Tuning a nanobody against an archaeal UPF0147 protein

The target, a UPF0147 family protein from Archaea: MRMEVEEVIDALNELGEDSSVPKNVKRKISEMINNLKSDKDLSLKVNKSLSDLDDISNDVNIPTFVRTQIWGVASMLEKLE

The starting nanobody: EVQLVESGGGLVQPGGSLRLSCAASGVTLETAASGWFRQAPGKGREFVATHRSYKGRVRTNYADSVKGRFTISRDNAGNSVYLQMNSLRAEDTAVYYCLFIFFLSPDSLSLVTYWGQGTQVTVSS

Computed backbone of the complex, before any changes:
């Protein structure tokens, strides 16, 4: 089964509902989900999402768990291309 | 069973270098990401570096405190990740942990994370 955009969206939704995730990160996750659901070109959506994840990873205050999940999601996104 | 074994730690003088290695064995899963964290006495676990690659494209990220001094890399043929540490400082003293994140199957986004047992790095004159 090929990896689908909906599977990435599901992972992002689960991450965004975790109480340990800071508010600014939750907001960015919501924006990424909305972008991924749009009818824009897949490559553009994936590249924008990867850029957003890089921005989140520059935040020194995010918990270790959140960092590892962000890395996993980034790798999921790259498999869509 | 998956095992991660770190090596390469030890005692080094300020300004010195060390190369940490982390070998993952018992693995048939595709790697999603790998990296290094560290923990100094009395402190929480701190991010150091990550490595991701897909179809020849490599992406790395570093904590600001180590940028320009540390380099993460992977063995293309093996399940090993390395951390080259140059210009070491007293504040780099910590237990260094490697981690691997794997995809659970080739057609799923489910992930599993394994941590190493840690290797001590001590920077002292």
């Amino acid at each position: 089964m090929r990896m689908e955009v909906e599977e990435v969206i599901d992972a992002l939704n689960e991450l965004g509902e975790d109480s340990s995730v800071p508010k600014n990160v939750k907001r960015k996750i919501s924006e990424m989900i909305n972008n991924l659901k749009s009818d824009k070109d897949l490559s553009l959506k994936v590249n924008k999402s990867l850029s957003d994840l890089d921005d989140i990873s520059n935040d020194v205050n995010i918990p270790t768990f959140v960092r590892t999940q962000i890395w996993g999601v980034a790798s999921m996104l790259e498999k869509l291309e | 069973e998956v095992q991660l074994v770190e090596s390469g730690g030890g005692l080094v003088q300020p300004g010195g270098s060390l190369r940490l290695s982390c070998a993952a064995s018992g693995v048939t899963l595709e790697t999603a990401a790998s990296g290094w964290f560290r923990q100094a006495p009395g402190k929480g676990r701190e991010f150091v570096a990550t490595h991701r690659s897909y179809k020849g494209r490599v992406r790395t990220n570093y904590a600001d405190s180590v940028k320009g001094r540390f380099t993460i890399s992977r063995d293309n043929a093996g399940n090993s990740v390395y951390l080259q540490m140059n210009s070491l400082r007293a504040e780099d003293t910590a237990v260094y942990y490697c981690l691997f994140i794997f995809f659970l199957s080739p057609d799923s986004l489910s992930l599993v994370t394994y941590w190493g047992q840690g290797t001590q790095v001590t920077v002292s004159s």

The site is mostly helical, centred on target residues Thr64 to Glu81. The nanobody meets it with framework residues and all three binding loops, CDR1, CDR2 and CDR3. Numbering runs sequentially along each chain, not by an antibody scheme.

All structures and binding outcomes here are computed, not measured. Each mutant is compared with the baseline, the best design so far. Mutations are always in the nanobody, and the residues they touch are the target's.

Q: In CDR3, Phe103 rests on Ser75, Met76 and Lys79, while Ser108 has no steady partner. Are Phe103 to Leu and Ser108 to Arg likely to reinforce the interaction?

A: No, it is likely left as is. Leu103 keeps only Lys79, and Arg108 finds no partner, so the ring seems dispensable here.

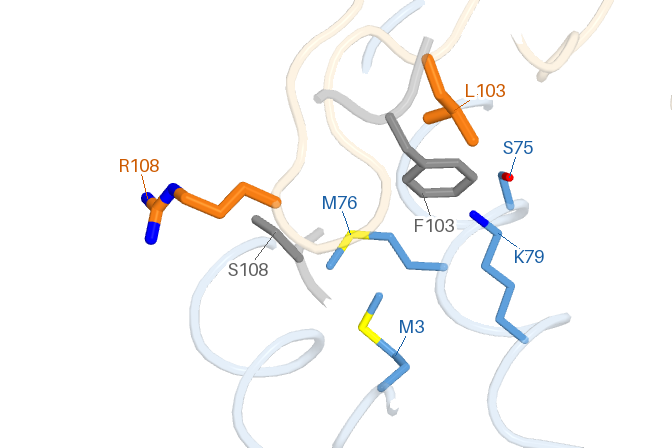
Phe103 to Leu and Ser108 to Arg, with target Ser75, Met76 and Lys79; old side chains are gray, new ones orange and target residues blue. Here and below, any dashes link polar atoms that lie close in one sampled model; only those that persist from model to model count as bonds in the text.

Q: In CDR2, Thr50 touches Trp71, and Arg52 lies against Trp71 and Ala74 while forming a salt bridge with Glu78. Do Thr50 to Ile and Arg52 to His increase binding, decrease it or leave it unchanged?

A: Predicted binding decreases. Ile50 still meets Trp71, but His52 only grazes the helix. Shorter and mostly neutral, histidine probably cannot replace the salt bridge.

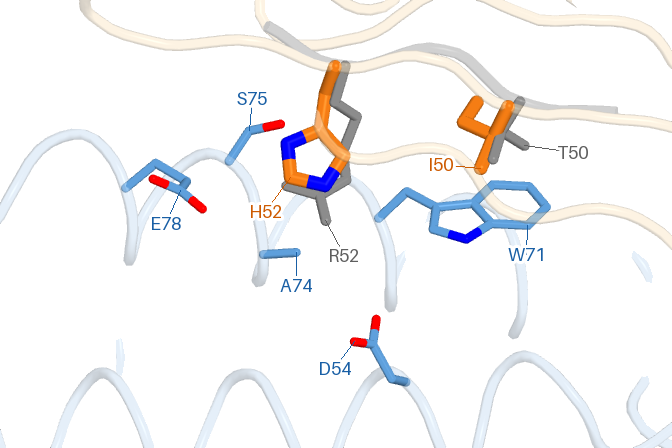
Thr50 to Ile and Arg52 to His, with target Trp71, Ala74 and Glu78.

Q: In CDR3, Leu109 touches Glu7 and Met76, and Leu111 touches Gly72 and Met76. Do Leu109 to Met and Leu111 to Val make the association less stable?

A: No, modelled stability is about the same. Met109 adds Glu4, Val111 loses Gly72, and both stay hydrophobic against Met76. Nanobody Arg57 also pairs with target Glu81.

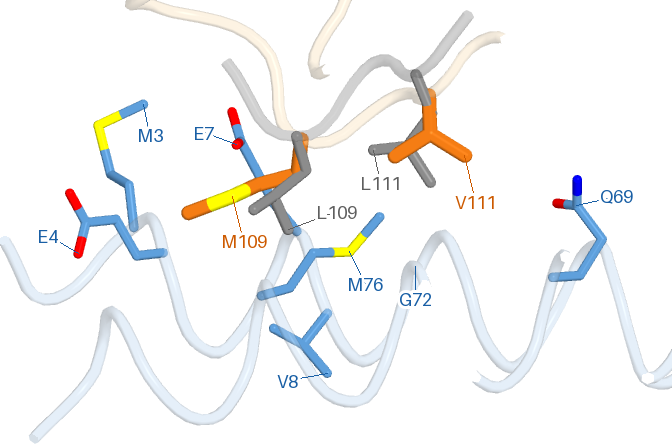
Leu109 to Met and Leu111 to Val, with target Glu4, Glu7, Gly72 and Met76.

Q: Arg52 holds Trp71, Ala74 and Glu78, and CDR3's Ile101 sits against Thr68 and Trp71. How does Arg52 to Phe with Ile101 to Val compare with the baseline?

A: Its predicted affinity falls short. No reliable bound arrangement emerges, so lost charge and reduced packing are only possible explanations.

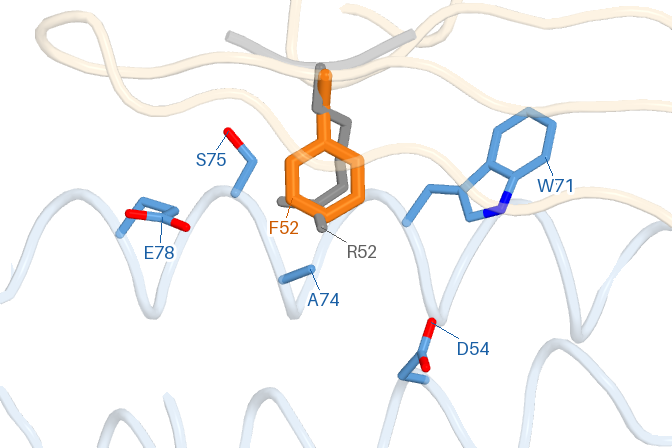
Arg52 to Phe, with target Trp71, Ala74 and Glu78.

Q: Asp107 in CDR3 just brushes Glu7. Does Asp107 to Thr make the nanobody bind better?

A: No, predicted binding stays about the same. Thr107 has no lasting contact, and the nanobody's Arg57 again pairs with Glu81 without evident benefit.

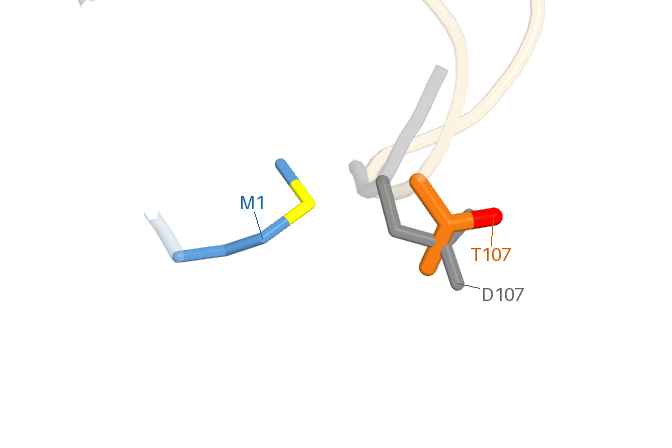
Asp107 to Thr, with target Met1.

Q: Ser108 has no regular contact with the target. Does Ser108 to Thr improve binding?

A: No, computed binding is on a par. Threonine finds no partner either, suggesting this position contributes little.

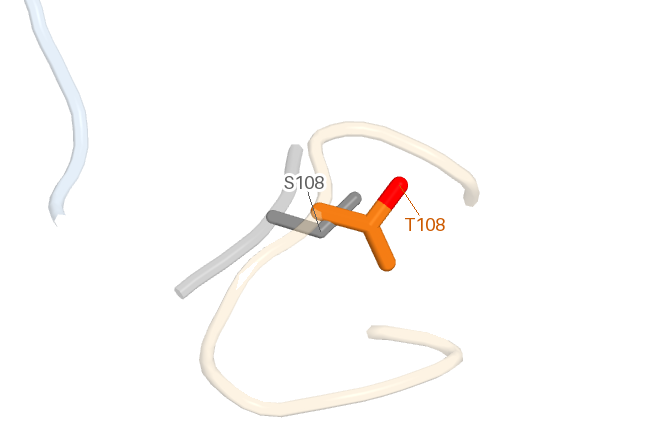
Ser108 to Thr, with no target residue close enough to draw.

Q: Arg59 in CDR2 forms a salt bridge with Glu78, and Ile101 covers Thr68 and Trp71. Are Arg59 to Gln and Ile101 to Arg likely to reinforce the interaction?

A: No, it is likely undermined severely. The complex cannot be modelled with confidence. Removing a charge from an acidic partner and putting one on a hydrophobic patch could both hurt.

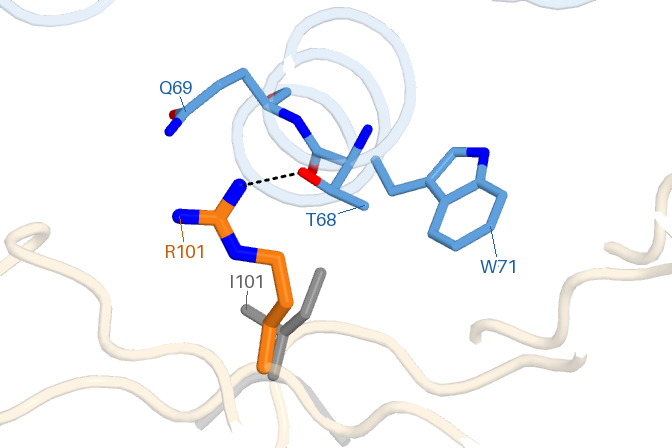
Ile101 to Arg, with target Thr68, Gln69 and Trp71.

Q: Arg52 and Arg59 both pair with Glu78, and Arg52 also touches Trp71 and Ala74. How would you classify the effect of Arg52 to Leu and Arg59 to Lys?

A: Predicted binding is decreased. Leu52 only skims the helix, and Lys59 pairs with the target's Asp54 instead. Glu78 loses both partners, the likely cost.

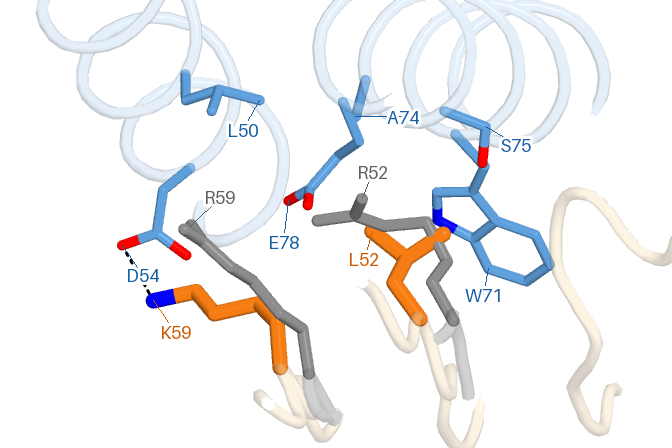
Arg52 to Leu and Arg59 to Lys, with target Asp54, Trp71 and Glu78.

Q: Tyr54 in CDR2 leans on Glu78 and Lys79. Does Tyr54 to Asn make the association less stable?

A: No, it is predicted to become more stable, and this becomes the baseline. Asn54 keeps both contacts and hydrogen-bonds to the Glu78 backbone. The nanobody's Lys55 bonds to the Glu81 backbone, and its Arg57 pairs with Glu81. A small amide may let the loop settle against the helix end.

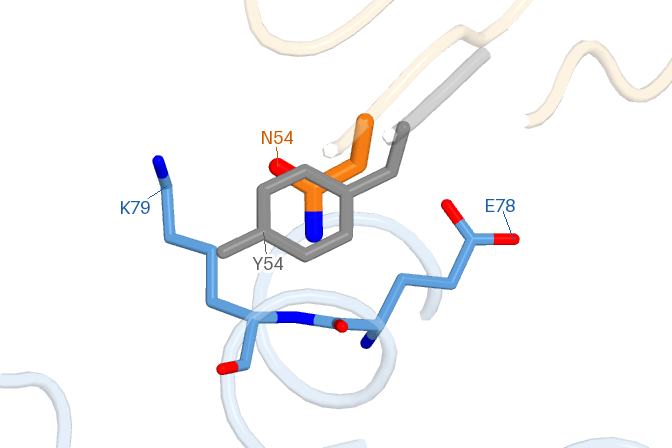
Tyr54 to Asn, with target Glu78 and Lys79.

Q: Phe103 touches Ser75, Met76 and Lys79, while nearby Pro106 has no steady partner. How does Phe103 to Trp with Pro106 to Ala compare with the baseline?

A: Its predicted affinity matches closely. Trp103 covers the same residues, Ala106 stays free, and nanobody Arg57 lets go of Glu81. Position 103 seems to accept hydrophobic groups of varied size.

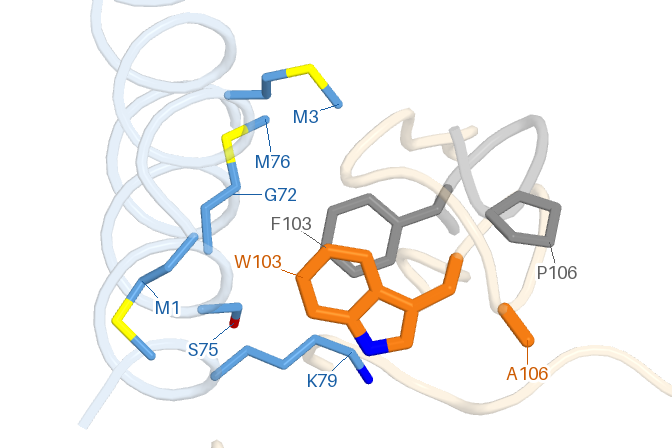
Phe103 to Trp and Pro106 to Ala, with target Ser75, Met76 and Lys79.

Q: Neither Leu104 nor Thr113 in CDR3 consistently touches the target. Do Leu104 to Pro and Thr113 to Asn make the nanobody bind better?

A: Yes, predicted binding goes up, and both carry forward. Pro104 meets Met76 and Asn113 hydrogen-bonds to Thr68. Elsewhere, nanobody Glu30 and Asn54 bond to the backbones of Met1 and Ser75, though some other contacts fade. Proline may also stiffen the loop, but the credit is shared.

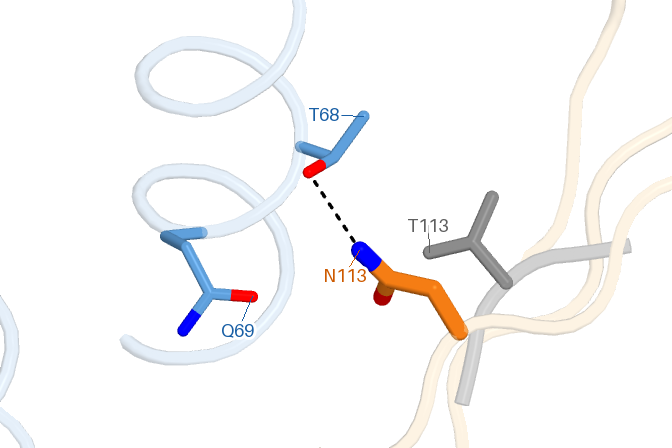
Thr113 to Asn, with target Thr68 and Gln69.

Q: Arg57 in CDR2 now only brushes Glu81, and Pro104 rests on Met76. Do Arg57 to Lys and Pro104 to Ala improve binding?

A: No, computed binding declines. Neither new residue holds the target, and the bonds to the Met1 and Ser75 backbones disappear. This fits proline shaping the loop, though Lys57 may contribute.

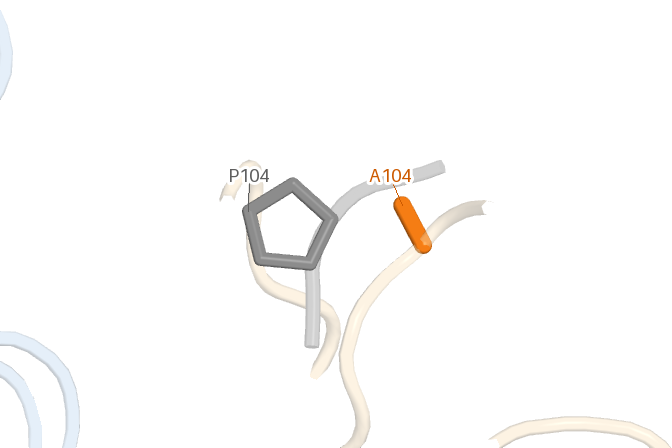
Pro104 to Ala, with the old binder laid onto the new pose and no target residue close enough to draw.

Q: Arg52 engages Trp71, Ala74 and Glu78, and Leu99 in CDR3 touches Thr68. Are Arg52 to Ser and Leu99 to Phe likely to reinforce the interaction?

A: No, it is likely undermined. Phe99 adds Trp71, but Ser52 hardly reaches the helix, and nanobody Asn54 loses the Ser75 backbone. The missing arginine is again the suspect.

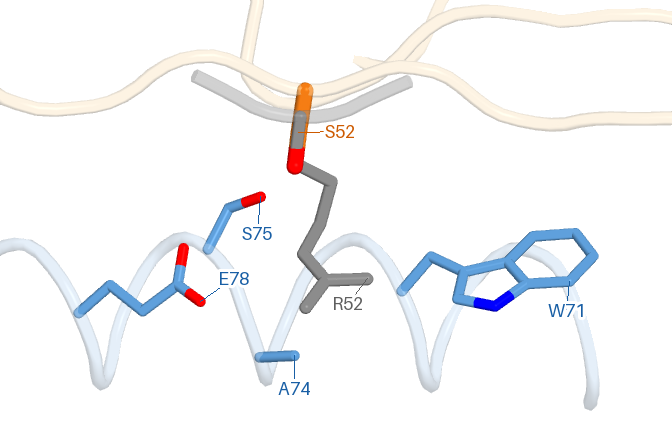
Arg52 to Ser, with target Trp71, Ala74, Ser75 and Glu78.

Q: In CDR1, Leu29 has no steady partner, and Ala33 grazes Trp71 and Ser75. Do Leu29 to Arg and Ala33 to Val increase binding, decrease it or leave it unchanged?

A: Predicted binding increases greatly, and both join the baseline. Val33 sits against Trp71, plausibly filling a gap, and nanobody Arg59 gains a salt bridge with Glu81. Arg29 makes no lasting contact, but an indirect role remains possible.

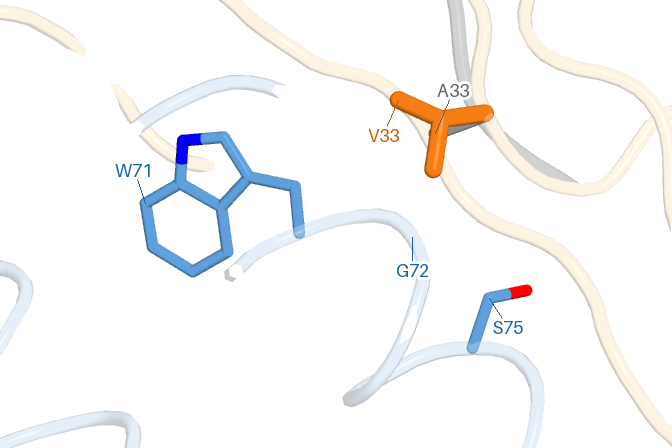
Ala33 to Val, with target Trp71, Gly72 and Ser75.

Q: Glu30 in CDR1 forms a salt bridge with Lys79, and Leu111 lies over Gly72 and Met76. Do Glu30 to Lys and Leu111 to Phe make the association less stable?

A: Yes, far less stable in the prediction. Lys30 loses its partner, and Phe111 spreads onto Gln69 and Val73, while nanobody Ala32 loses its backbone bond to Ser75. Charge repulsion, crowding or both may be responsible.

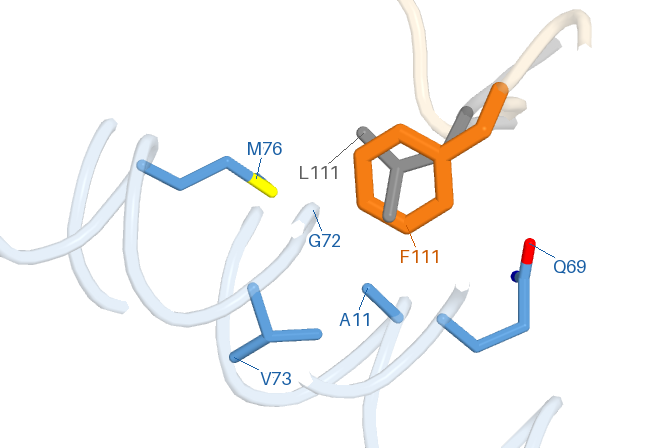
Leu111 to Phe, with target Gln69, Gly72, Val73 and Met76.

Q: Val33 sits against Trp71. How does Val33 to Ile compare with the baseline?

A: Its predicted affinity falls far short. Ile33 still touches Trp71, but nanobody Arg52 loses that ring, and Asn54 trades its bonds to Ser75 for one to the Glu78 backbone. One extra carbon seems to overfill the space.

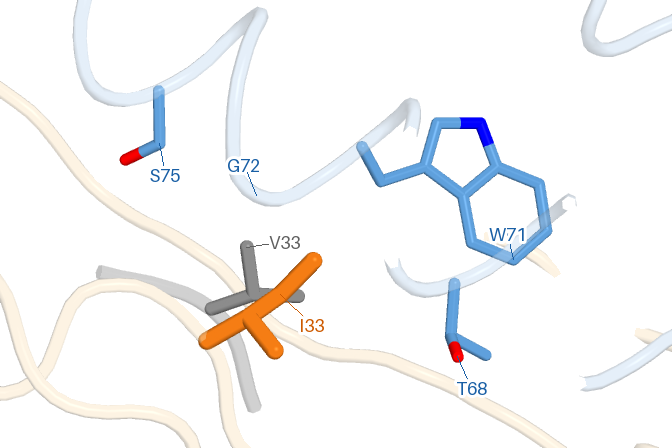
Val33 to Ile, with target Thr68, Trp71, Gly72 and Ser75.

The best design carries Leu29 to Arg, Ala33 to Val, Tyr54 to Asn, Leu104 to Pro and Thr113 to Asn. It is predicted to bind far better than the start, with a confidently modelled interface.

Its sequence: EVQLVESGGGLVQPGGSLRLSCAASGVTRETAVSGWFRQAPGKGREFVATHRSNKGRVRTNYADSVKGRFTISRDNAGNSVYLQMNSLRAEDTAVYYCLFIFFPSPDSLSLVNYWGQGTQVTVSS

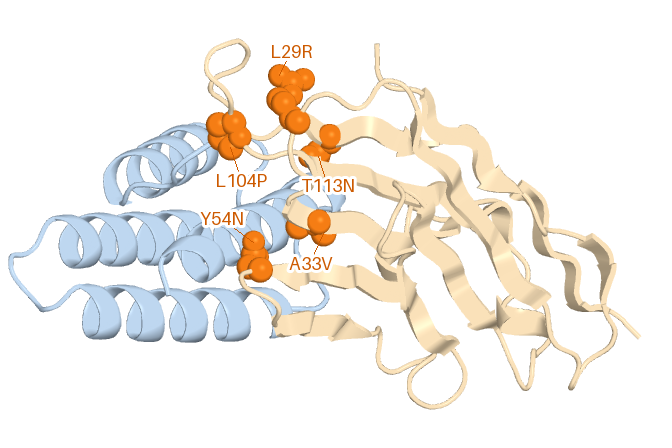
The final complex, with the target pale blue, the binder pale orange and side chains that differ from the start as orange spheres.

The predictions favor closely fitted hydrophobic packing along the target helix: nanobody Val33 against Trp71, Leu99 and Ile101 against Thr68, and Phe103, Pro104 and Leu111 around Met76. They also favor matched polar partners, with Arg52 and Arg59 facing Glu78, Glu30 facing Lys79, Asn54 bonding to Ser75, and Asn113 to Thr68 and Gln69. Nanobody positions 103 and 106 to 109 appear forgiving.

The clearest thing to avoid is a side chain larger than valine at position 33. Replacing Arg52 or Arg59, charging position 101, reversing the charge at 30 and enlarging 111 also look risky, though each was tested only alongside another mutation.